A glutamate on one strand of the target, a bacterial peptidyl-prolyl cis-trans isomerase, puts a negative charge in a site that also takes in loops bearing tyrosine, proline and methionine. The binder is a nanobody. All structures and binding effects described here are computed, not measured.

Target sequence: MSKMYTSPPELRIDPAKNYTATLQTNKGEVEVEFFPADAPNTVNNFVCLAEDGYFDETPFHRIVKGFVIQGGDPTGTGSGGPGYQFNDETVTRDYERGILAMANAGPNTNGSQFFIVLDDLRGRLPKNYTIFGRVTGGLDVVDAIAETPTASGRSGEKSTPTEPVTLEKVTVSES

Starting nanobody: DVQLQASGGGSVQAGGSLRLSCVASQNVSSFLSMGWYRQVPGSQRERVALIRDGRIKYAGSVEGRFTISRDNAKNSIYLQMNNLKPEDSAVYYCRALLEQLYWGQGTQVTVSS

Computed backbone of the complex, before any changes:
């Protein structure tokens, strides 16, 4: 009777169209545009999960100042995902401030976790993380999220938020 | 794996009431979150009510009319829907979060004017 996610969603987006989203957070709104021509499967995955309400009330569970804010795991543990993995798509852009990219655990292990780049990471981050969009508005909100106090996590990295920082809802627009 | 079985949908006239039920295969008290979502064709799935960390959030359009509750003894959550309106017509899904996100099968609610 109940249905768990078992495989990546079938392609529902039209890569020739424009896709944007509003990320509503407890710190304000972030506007993003997607790159469906660059990463059609990745954009399709994000849009489909967003339209299911998958990201509702998900934490930004990892915050590294000067590097990234990372979320998209509903459990907030850093180990969660939708129950499937899918392939990387070729990285053709640089990791500049405001880029949206998929977090992973090695090649072809994309699920639902993503990060927003806080600073120019060219030459500091290998092109192993599929880029699928960028922030077009609300970088000040991204910075506010990035200023959340953090403590050491299991890995010893000082990146675990000590107060709530939540992606409340993702609203996707097509044009 | 968690199994969720939703029931209680149906047809009702505007102003009427329905109660949706979702029975889980595990203790509902162990879930990180539980809720009800709804969807009409061509639209994004919409949160109706969500319990997380002991807090309940409702969609603004249903607040005051709908009440989510849980019964740990029956491994169930409920959505009591009062004063139903035609715009409440949708397929309703229960949702639970444990190690990953689980969805029940949809149950259709149709409110005629």
């Amino acid at each position: 009777m109940s249905k768990m996610y078992t495989s990546p969603p079938e392609l529902r987006i039209d890569p020739a169209k424009n896709y944007t989203a509003t990320l509503q957070t407890n710190k304000g709104e972030v506007e993003v545009e997607f790159f469906p021509a660059d990463a059609p499967n990745t954009v399709n995955n994000f849009v489909c999960l967003a339209e299911d309400g998958y990201f509702d009330e998900t934490p930004f569970h990892r915050i590294v100042k000067g590097f990234v804010i990372q979320g998209g795991d509903p459990t907030g543990t850093g180990s969660g995902g939708p129950g499937y993995q899918f392939n990387d798509e070729t990285v053709t852009r640089d990791y500049e401030r405001g880029i949206l990219a998929m977090a992973n655990a090695g090649p072809n292990t994309n699920g639902s976790q993503f990060f927003i780049v806080l600073d120019d990471l060219r030459g500091r981050l290998p092109k192993n993380y599929t880029i699928f969009g960028r922030v077009t508005g609300g970088l000040d909100v991204v910075d506010a999220i990035a200023e959340t106090p953090t403590a050491s996590g299991r890995s010893g990295e000082k990146s675990t938020p000590t107060e709530p920082v939540t992606l409340e809802k993702v609203t996707v627009s097509e044009s | 794996d968690v199994q969720l079985q939703a029931s209680g949908g149906g047809s009702v006239q505007a102003g009427g009431s329905l109660r949706l039920s979702c029975v889980a295969s595990q203790n509902v008290s162990s879930f990180l979150s539980m809720g009800w979502y709804r969807q009409v064709p061509g639209s994004q799935r919409e949160r109706v009510a969500l319990i997380r960390d002991g807090r309940i959030k409702y969609a603004g359009s249903v607040e005051g009319r709908f009440t989510i509750s849980r019964d740990n003894a029956k491994n169930s959550i409920y959505l009591q829907m009062n004063n139903l309106k035609p715009e409440d017509s949708a397929v309703y899904y229960c949702r639970a979060l444990l190690e990953q996100l689980y969805w029940g099968q949809g149950t259709q609610v149709t409110v005629s004017s």

Numbering runs sequentially along each chain, not by an antibody scheme. At the start, the glutamate, target Glu57, meets the nanobody's framework and its second variable loop, CDR2. CDR3 lies against target Met4, Tyr5, Tyr54, Pro74 and Thr75. Every substitution is made in the binder, on the best design so far, called the baseline.

Is predicted binding diminished in the Leu32→Gly, Leu98→Ile variant? Yes, greatly. In CDR1, Leu32 rests against target Thr75, and glycine has no side chain to keep that contact. CDR3 position 98 only grazes Thr75 with either residue, so the lost packing at 32 is the likelier cause.

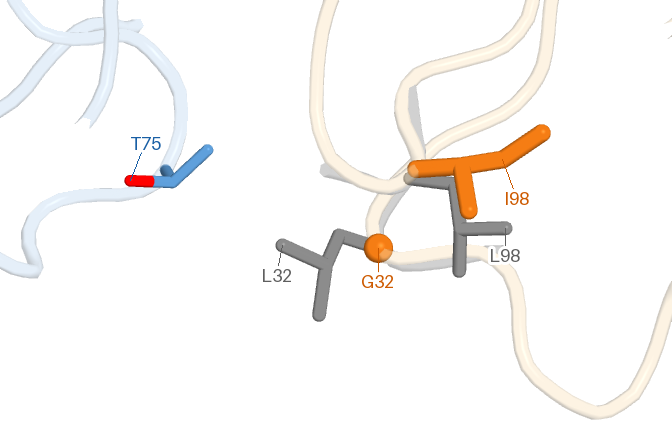
Leu32→Gly and Leu98→Ile near target Thr75, with old side chains gray, new ones orange and target residues blue. Only one of the repeated predictions is pictured each time, with dashes for its possible hydrogen bonds; only those that persist from model to model count as bonds in the text.

Is Lys57→Tyr with Leu101→Phe an upgrade over the baseline? No, it's a predicted downgrade. In CDR2, tyrosine still touches target Glu57 but cannot form lysine's salt bridge. In CDR3, phenylalanine keeps target Tyr54, leaves Tyr5, and picks up Pro74 and Met4, the latter with a backbone hydrogen bond. The binder shifts, and its Asp1 and Tyr102 lose target Met4. Either substitution could be responsible.

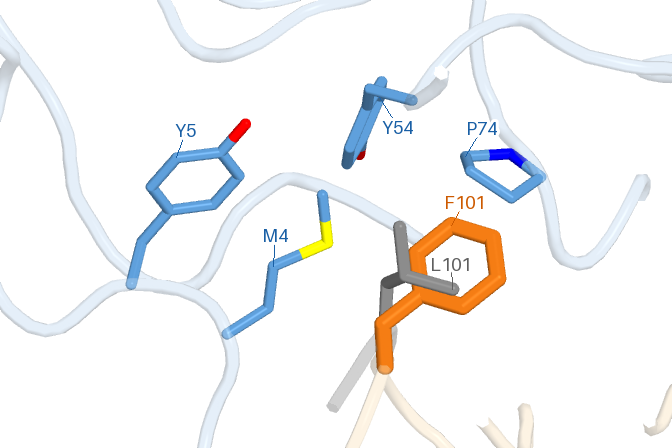
Leu101→Phe among target Met4, Tyr5, Tyr54 and Pro74.

Do Leu32→Tyr and Leu97→Phe damage binding? They do; modelled binding suffers. Both rings keep the leucines' contacts and reach further, Tyr32 to target Thr77 and CDR3's Phe97 to target Tyr54. Other contacts rearrange, with some gains, but binder Tyr37 stops packing against target Asp56 and binder Arg52 loses its hydrogen bond to the target's Glu57 backbone. The added bulk may unsettle the wider fit.

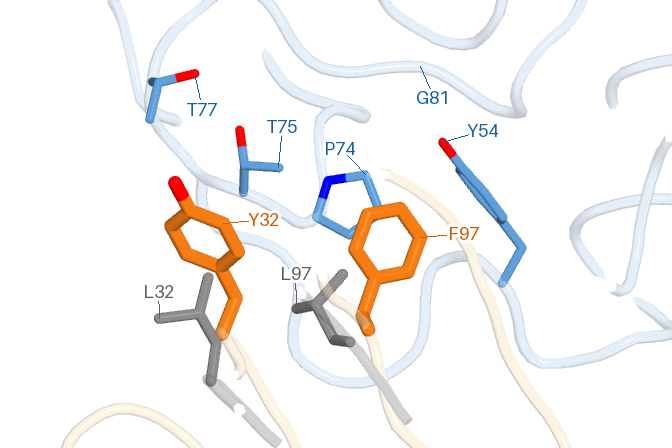
Leu97→Phe and Leu32→Tyr beside target Tyr54, Pro74, Thr75 and Thr77.

Is binding expected to be diminished in the Arg52→Tyr, Tyr102→Pro variant? Yes, severely. CDR2's Arg52 hydrogen-bonds to the target backbone at Glu57 and Pro74, while CDR3's Tyr102 lies against target Met4. The variant cannot be placed reliably, so its contacts are unknown. Tyrosine plausibly cannot replace arginine's several hydrogen-bond donors, and proline may distort the end of CDR3.

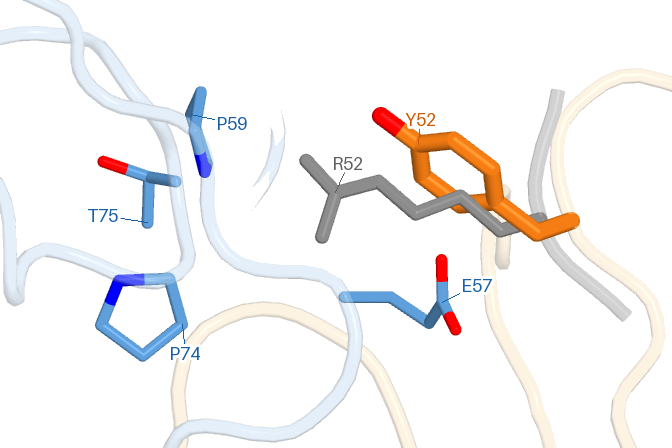
Arg52→Tyr laid onto the baseline pose, near target Glu57, Pro59, Pro74 and Thr75.

Is Arg95→Tyr with Leu97→Tyr an upgrade? No, it's a steep downgrade in predicted binding. In the baseline's CDR3, Arg95 hydrogen-bonds to the backbone of target Gly53 and Tyr54, and Leu97 sits against target Pro74 and Thr75. No dependable complex emerges for the variant, perhaps because two rigid rings crowd this area while arginine's bonds disappear.

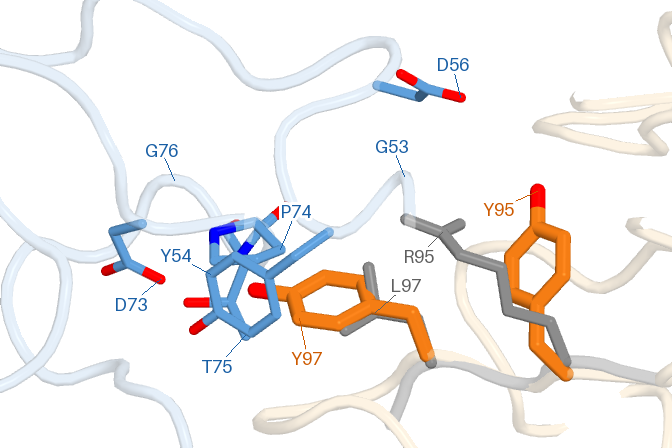
Leu97→Tyr and Arg95→Tyr overlaid on the baseline pose, with target Gly53, Tyr54, Pro74 and Thr75.

Is predicted binding diminished in the Gln100→Leu, Leu101→Met variant? No; it is enhanced. CDR3 position 100 gives up a hydrogen bond to the backbone of target Gly83 and now only brushes that loop, and binder Arg52 loses its bond to the target's Glu57 backbone. Met101, however, keeps target Tyr5 and Tyr54 and adds Pro74. Its flexible, unbranched chain may fit better among these rings, though neither substitution is tested alone here. Both enter the baseline.

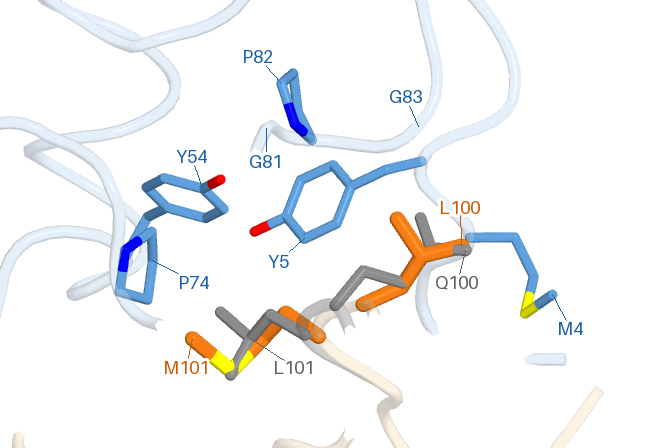
Leu101→Met and Gln100→Leu with target Tyr5, Tyr54, Pro74 and Gly81 to Gly83.

Do Lys57→His and Met101→Leu damage binding? They do; computed binding suffers heavily. Histidine, shorter and mostly uncharged, still touches target Glu57 but loses the salt bridges that lysine makes in this baseline to target Glu57 and Glu168. Restoring leucine gives up target Pro74. Either loss may matter, and backbone hydrogen bonds gained elsewhere evidently do not compensate.

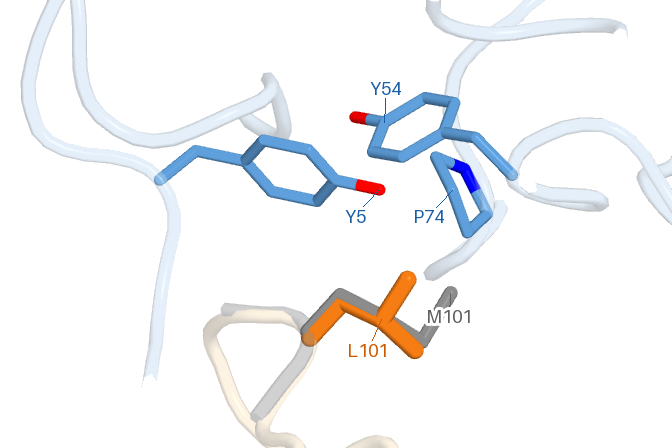
Met101→Leu beside target Tyr5, Tyr54 and Pro74.

Is Met34→Thr with Leu50→Ser an upgrade over the baseline? Yes, it's a predicted upgrade. In CDR2, Leu50 presses a nonpolar side chain against target Glu57, whereas serine hydrogen-bonds to it, which probably suits a carboxylate better. Binder Lys57 lets go of that glutamate, while framework Leu4 and Gln44 gain hydrogen bonds to target Ser2 and Val170. CDR1 position 34 has no steady contact before or after, though an indirect effect is possible. Both substitutions are kept.

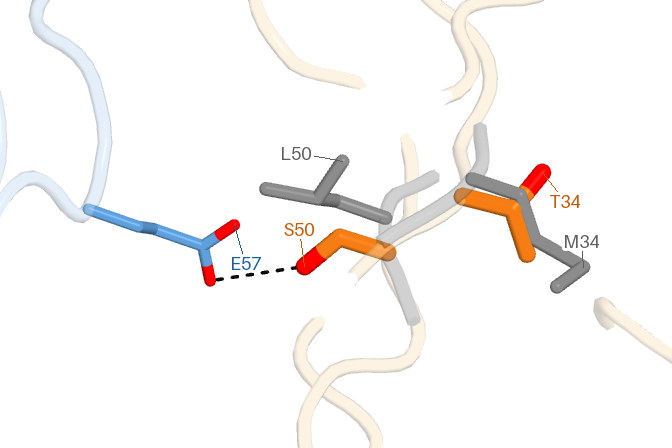
Leu50→Ser and Met34→Thr, shown with target Glu57.

Do Ser33→Asp and Lys57→Gln harm binding? They do; predicted binding falls sharply. CDR1's Ser33 lightly touches target Glu57, and binder Lys57 pairs with target Glu168. The variant's placement is uncertain, but adding a negative charge and removing a positive one would both be expected to work against so acidic a patch.

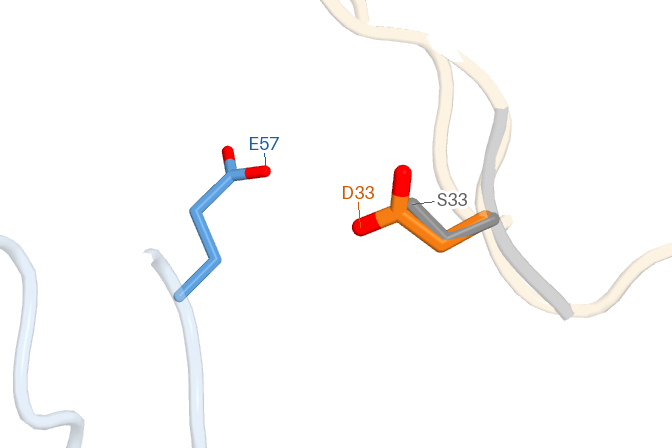
Ser33→Asp laid onto the baseline pose beside target Glu57.

Is modelled binding diminished in the Asp53→Asn, Lys57→Tyr variant? No; it is enhanced. Neither new CDR2 residue holds a steady contact, and lysine's salt bridge to target Glu168 is gone. Instead, framework Arg47 pairs with Glu168, binder Ser33 hydrogen-bonds to target Glu57, and binder Asp1 meets target Met4. The benefit seems indirect, and removing aspartate's charge may offset the loss of lysine's. Tyr57 also appeared in an earlier, poorer variant, so context probably matters. Both substitutions carry forward.

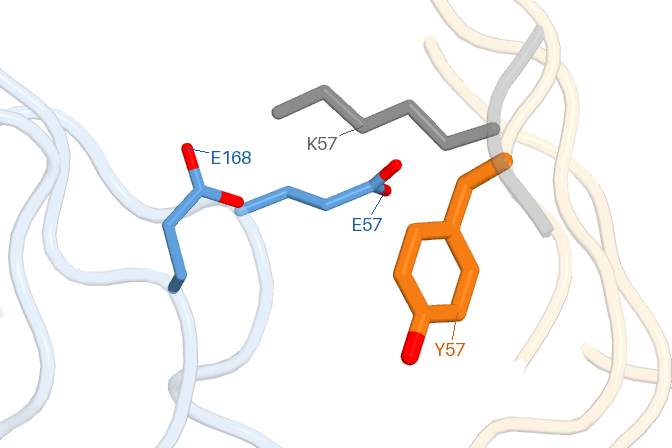
Binder Lys57→Tyr with target Glu57 and Glu168.

Is Arg52→His with Leu100→Lys an upgrade? No, it's a large predicted downgrade. Binder Arg52 lies along target Glu57 and hydrogen-bonds to the Pro74 backbone, while Leu100 skims target Met4 and Gly81 to Gly83. The variant finds no trustworthy pose. Histidine may be too short to span arginine's contacts, but the new lysine could also contribute.

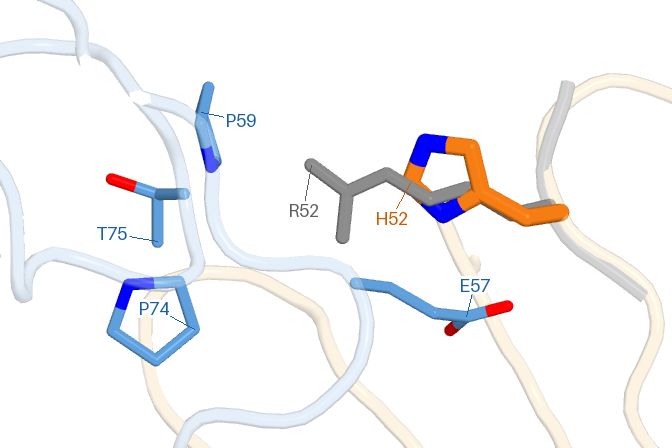
Arg52→His overlaid on the baseline pose, among target Glu57, Pro59, Pro74 and Thr75.

Do Leu97→Trp and Tyr102→Ser damage binding? They do; it is predicted to suffer badly. Leu97 normally fits against target Pro74 and Thr75, and Tyr102 against target Met4. Without a reliable model of the new complex, one can only infer that tryptophan is too bulky for the first spot or serine too small for the second.

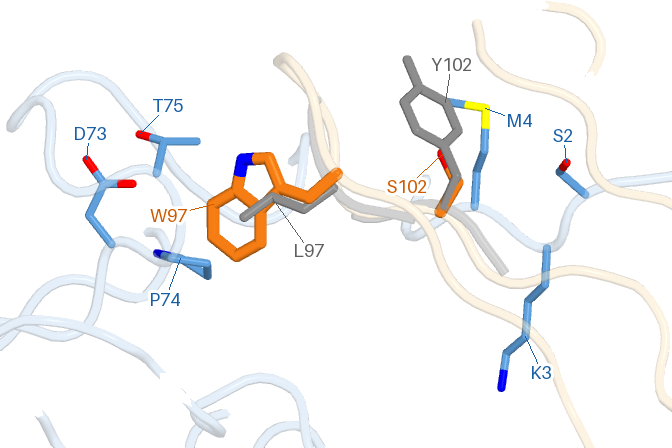
Leu97→Trp and Tyr102→Ser laid onto the baseline pose, near target Lys3, Met4, Pro74 and Thr75.

Is computed binding diminished in the Ser33→Leu, Leu97→Val variant? Yes, greatly. Leucine has no hydroxyl to maintain Ser33's hydrogen bond to target Glu57, and the shorter valine may fall short of target Pro74 and Thr75. Both explanations are tentative, since the variant has no well-defined position on the target.

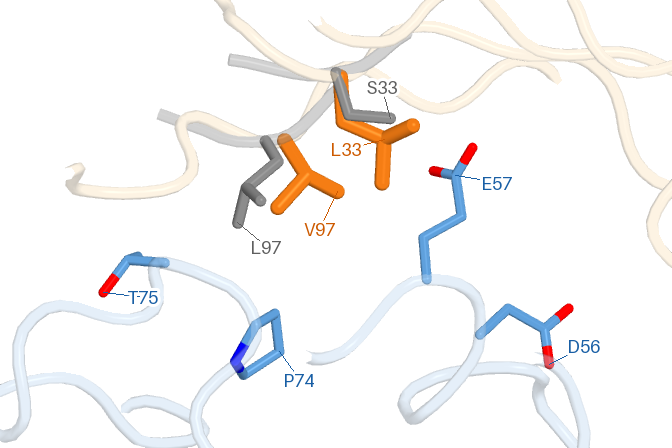
Leu97→Val and Ser33→Leu superimposed on the baseline pose, with target Asp56, Glu57, Pro74 and Thr75.

Is Leu97→Phe with Met101→Ile an upgrade? No, it's a major downgrade in expected binding. Binder Leu97 and Met101 both lean on target Pro74, with Met101 also reaching Tyr5 and Tyr54. The new contacts cannot be established, but a rigid ring and a chain branched near its backbone may fit this shared surface poorly, although both are hydrophobic.

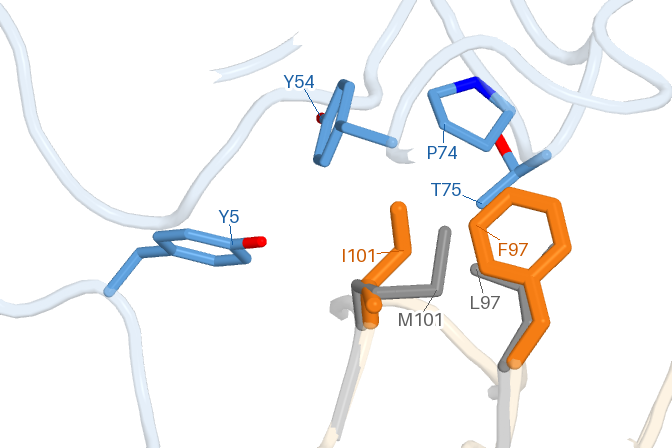
Met101→Ile and Leu97→Phe laid onto the baseline pose, beside target Tyr5, Tyr54, Pro74 and Thr75.

Do Ser50→Gly and Tyr102→Trp harm binding? They do; modelled binding drops steeply. Glycine removes the hydroxyl that bonds to target Glu57, and tryptophan enlarges the ring that rests on target Met4. The variant yields no credible pose, so the missing bond and possible crowding cannot be told apart.

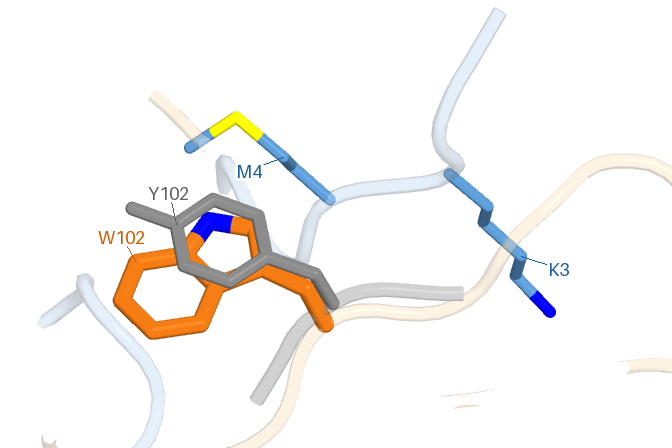
Tyr102→Trp overlaid on the baseline pose, near target Lys3 and Met4.

Is predicted binding diminished in the Leu32→Trp, Arg95→Lys variant? Yes, severely. Tryptophan contacts target Thr77 in place of Thr75. Lysine preserves the salt bridge that Arg95 now makes with target Glu57, but not its hydrogen bond to the Gly53 backbone. Binder Asp1, Ser33 and Met101 also lose their links to target Met4, Glu57 and Tyr5, respectively. Charge alone may not suffice at 95, though tryptophan could equally cause the disruption.

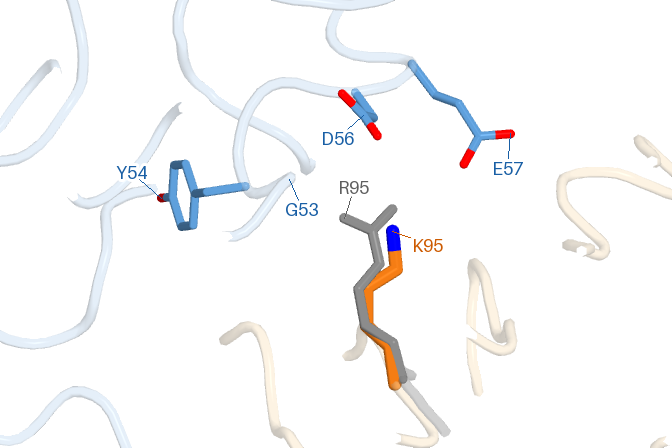
Arg95→Lys with target Gly53, Tyr54, Asp56 and Glu57.

Is Leu32→Ser with Arg52→Tyr an upgrade over the baseline? No, it's a sharp predicted downgrade. Neither new residue holds on to the target, so leucine's contact with Thr75 and arginine's with Glu57 and Pro74 vanish. The binder moves, its Asp1 and Tyr102 leave target Met4, and framework Trp103 loses its backbone hydrogen bond with target Lys3. One or both original residues probably help fix the binder's orientation.

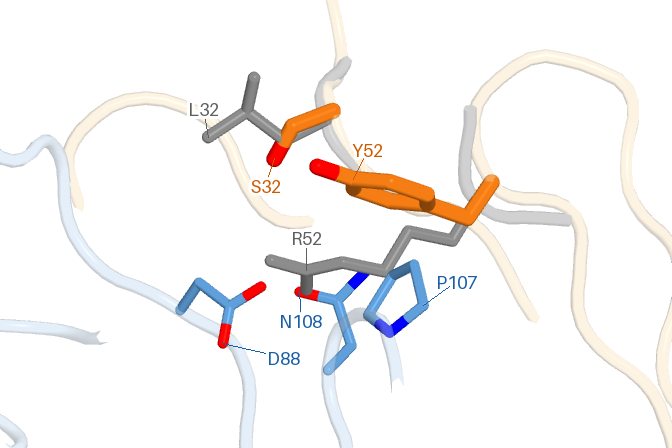
Arg52→Tyr and Leu32→Ser, with the old binder laid onto the new pose, near target Asp88, Pro107 and Asn108.

The best design combines Met34→Thr, Leu50→Ser, Asp53→Asn, Lys57→Tyr, Gln100→Leu and Leu101→Met. It is predicted to bind far better than the starting nanobody, and its interface is modelled with confidence.

Final sequence: DVQLQASGGGSVQAGGSLRLSCVASQNVSSFLSTGWYRQVPGSQRERVASIRNGRIYYAGSVEGRFTISRDNAKNSIYLQMNNLKPEDSAVYYCRALLELMYWGQGTQVTVSS

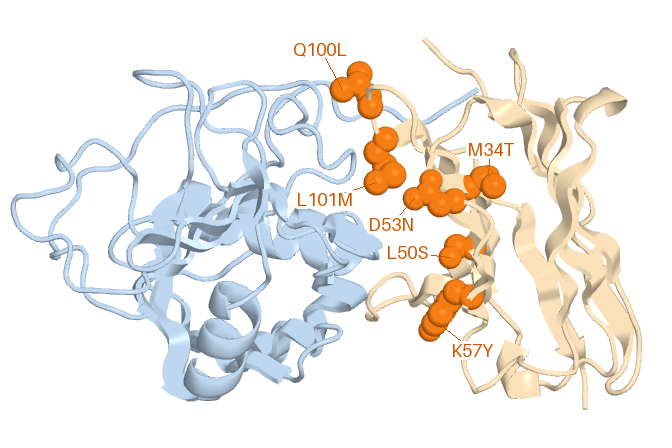
The whole final complex, with the target pale blue, the binder pale orange and side chains that differ from the start as orange spheres.

Against this target, the predictions favor surrounding its Glu57 with hydrogen-bond donors and positive charge: small hydroxyl side chains at binder positions 33 and 50, and arginines at 47, 52 and 95. Each arginine has a second job, reaching target Glu168, the Pro74 backbone and the Gly53 backbone, respectively. Binder position 57 can do without lysine in at least one setting, where Asn53 is present and Arg47 takes over the salt bridge.

On the target's loops, the predictions favor medium-sized nonpolar side chains: binder Leu32 against Thr75, Leu97 against Pro74 and Thr75, and Met101 among Tyr5, Tyr54 and Pro74. Binder Tyr102 and Trp103 hold the target's N-terminal stretch, while framework Tyr37, Gln44 and Arg45 add hydrogen bonds.

Because substitutions come in pairs, conclusions about single positions remain inferences. Within that limit, the predictions disfavor enlarging or shrinking the binder's leucines at 32 and 97, replacing Arg52, Arg95 or Tyr102, and trading the serines that face target Glu57 for acidic or nonpolar residues or glycine.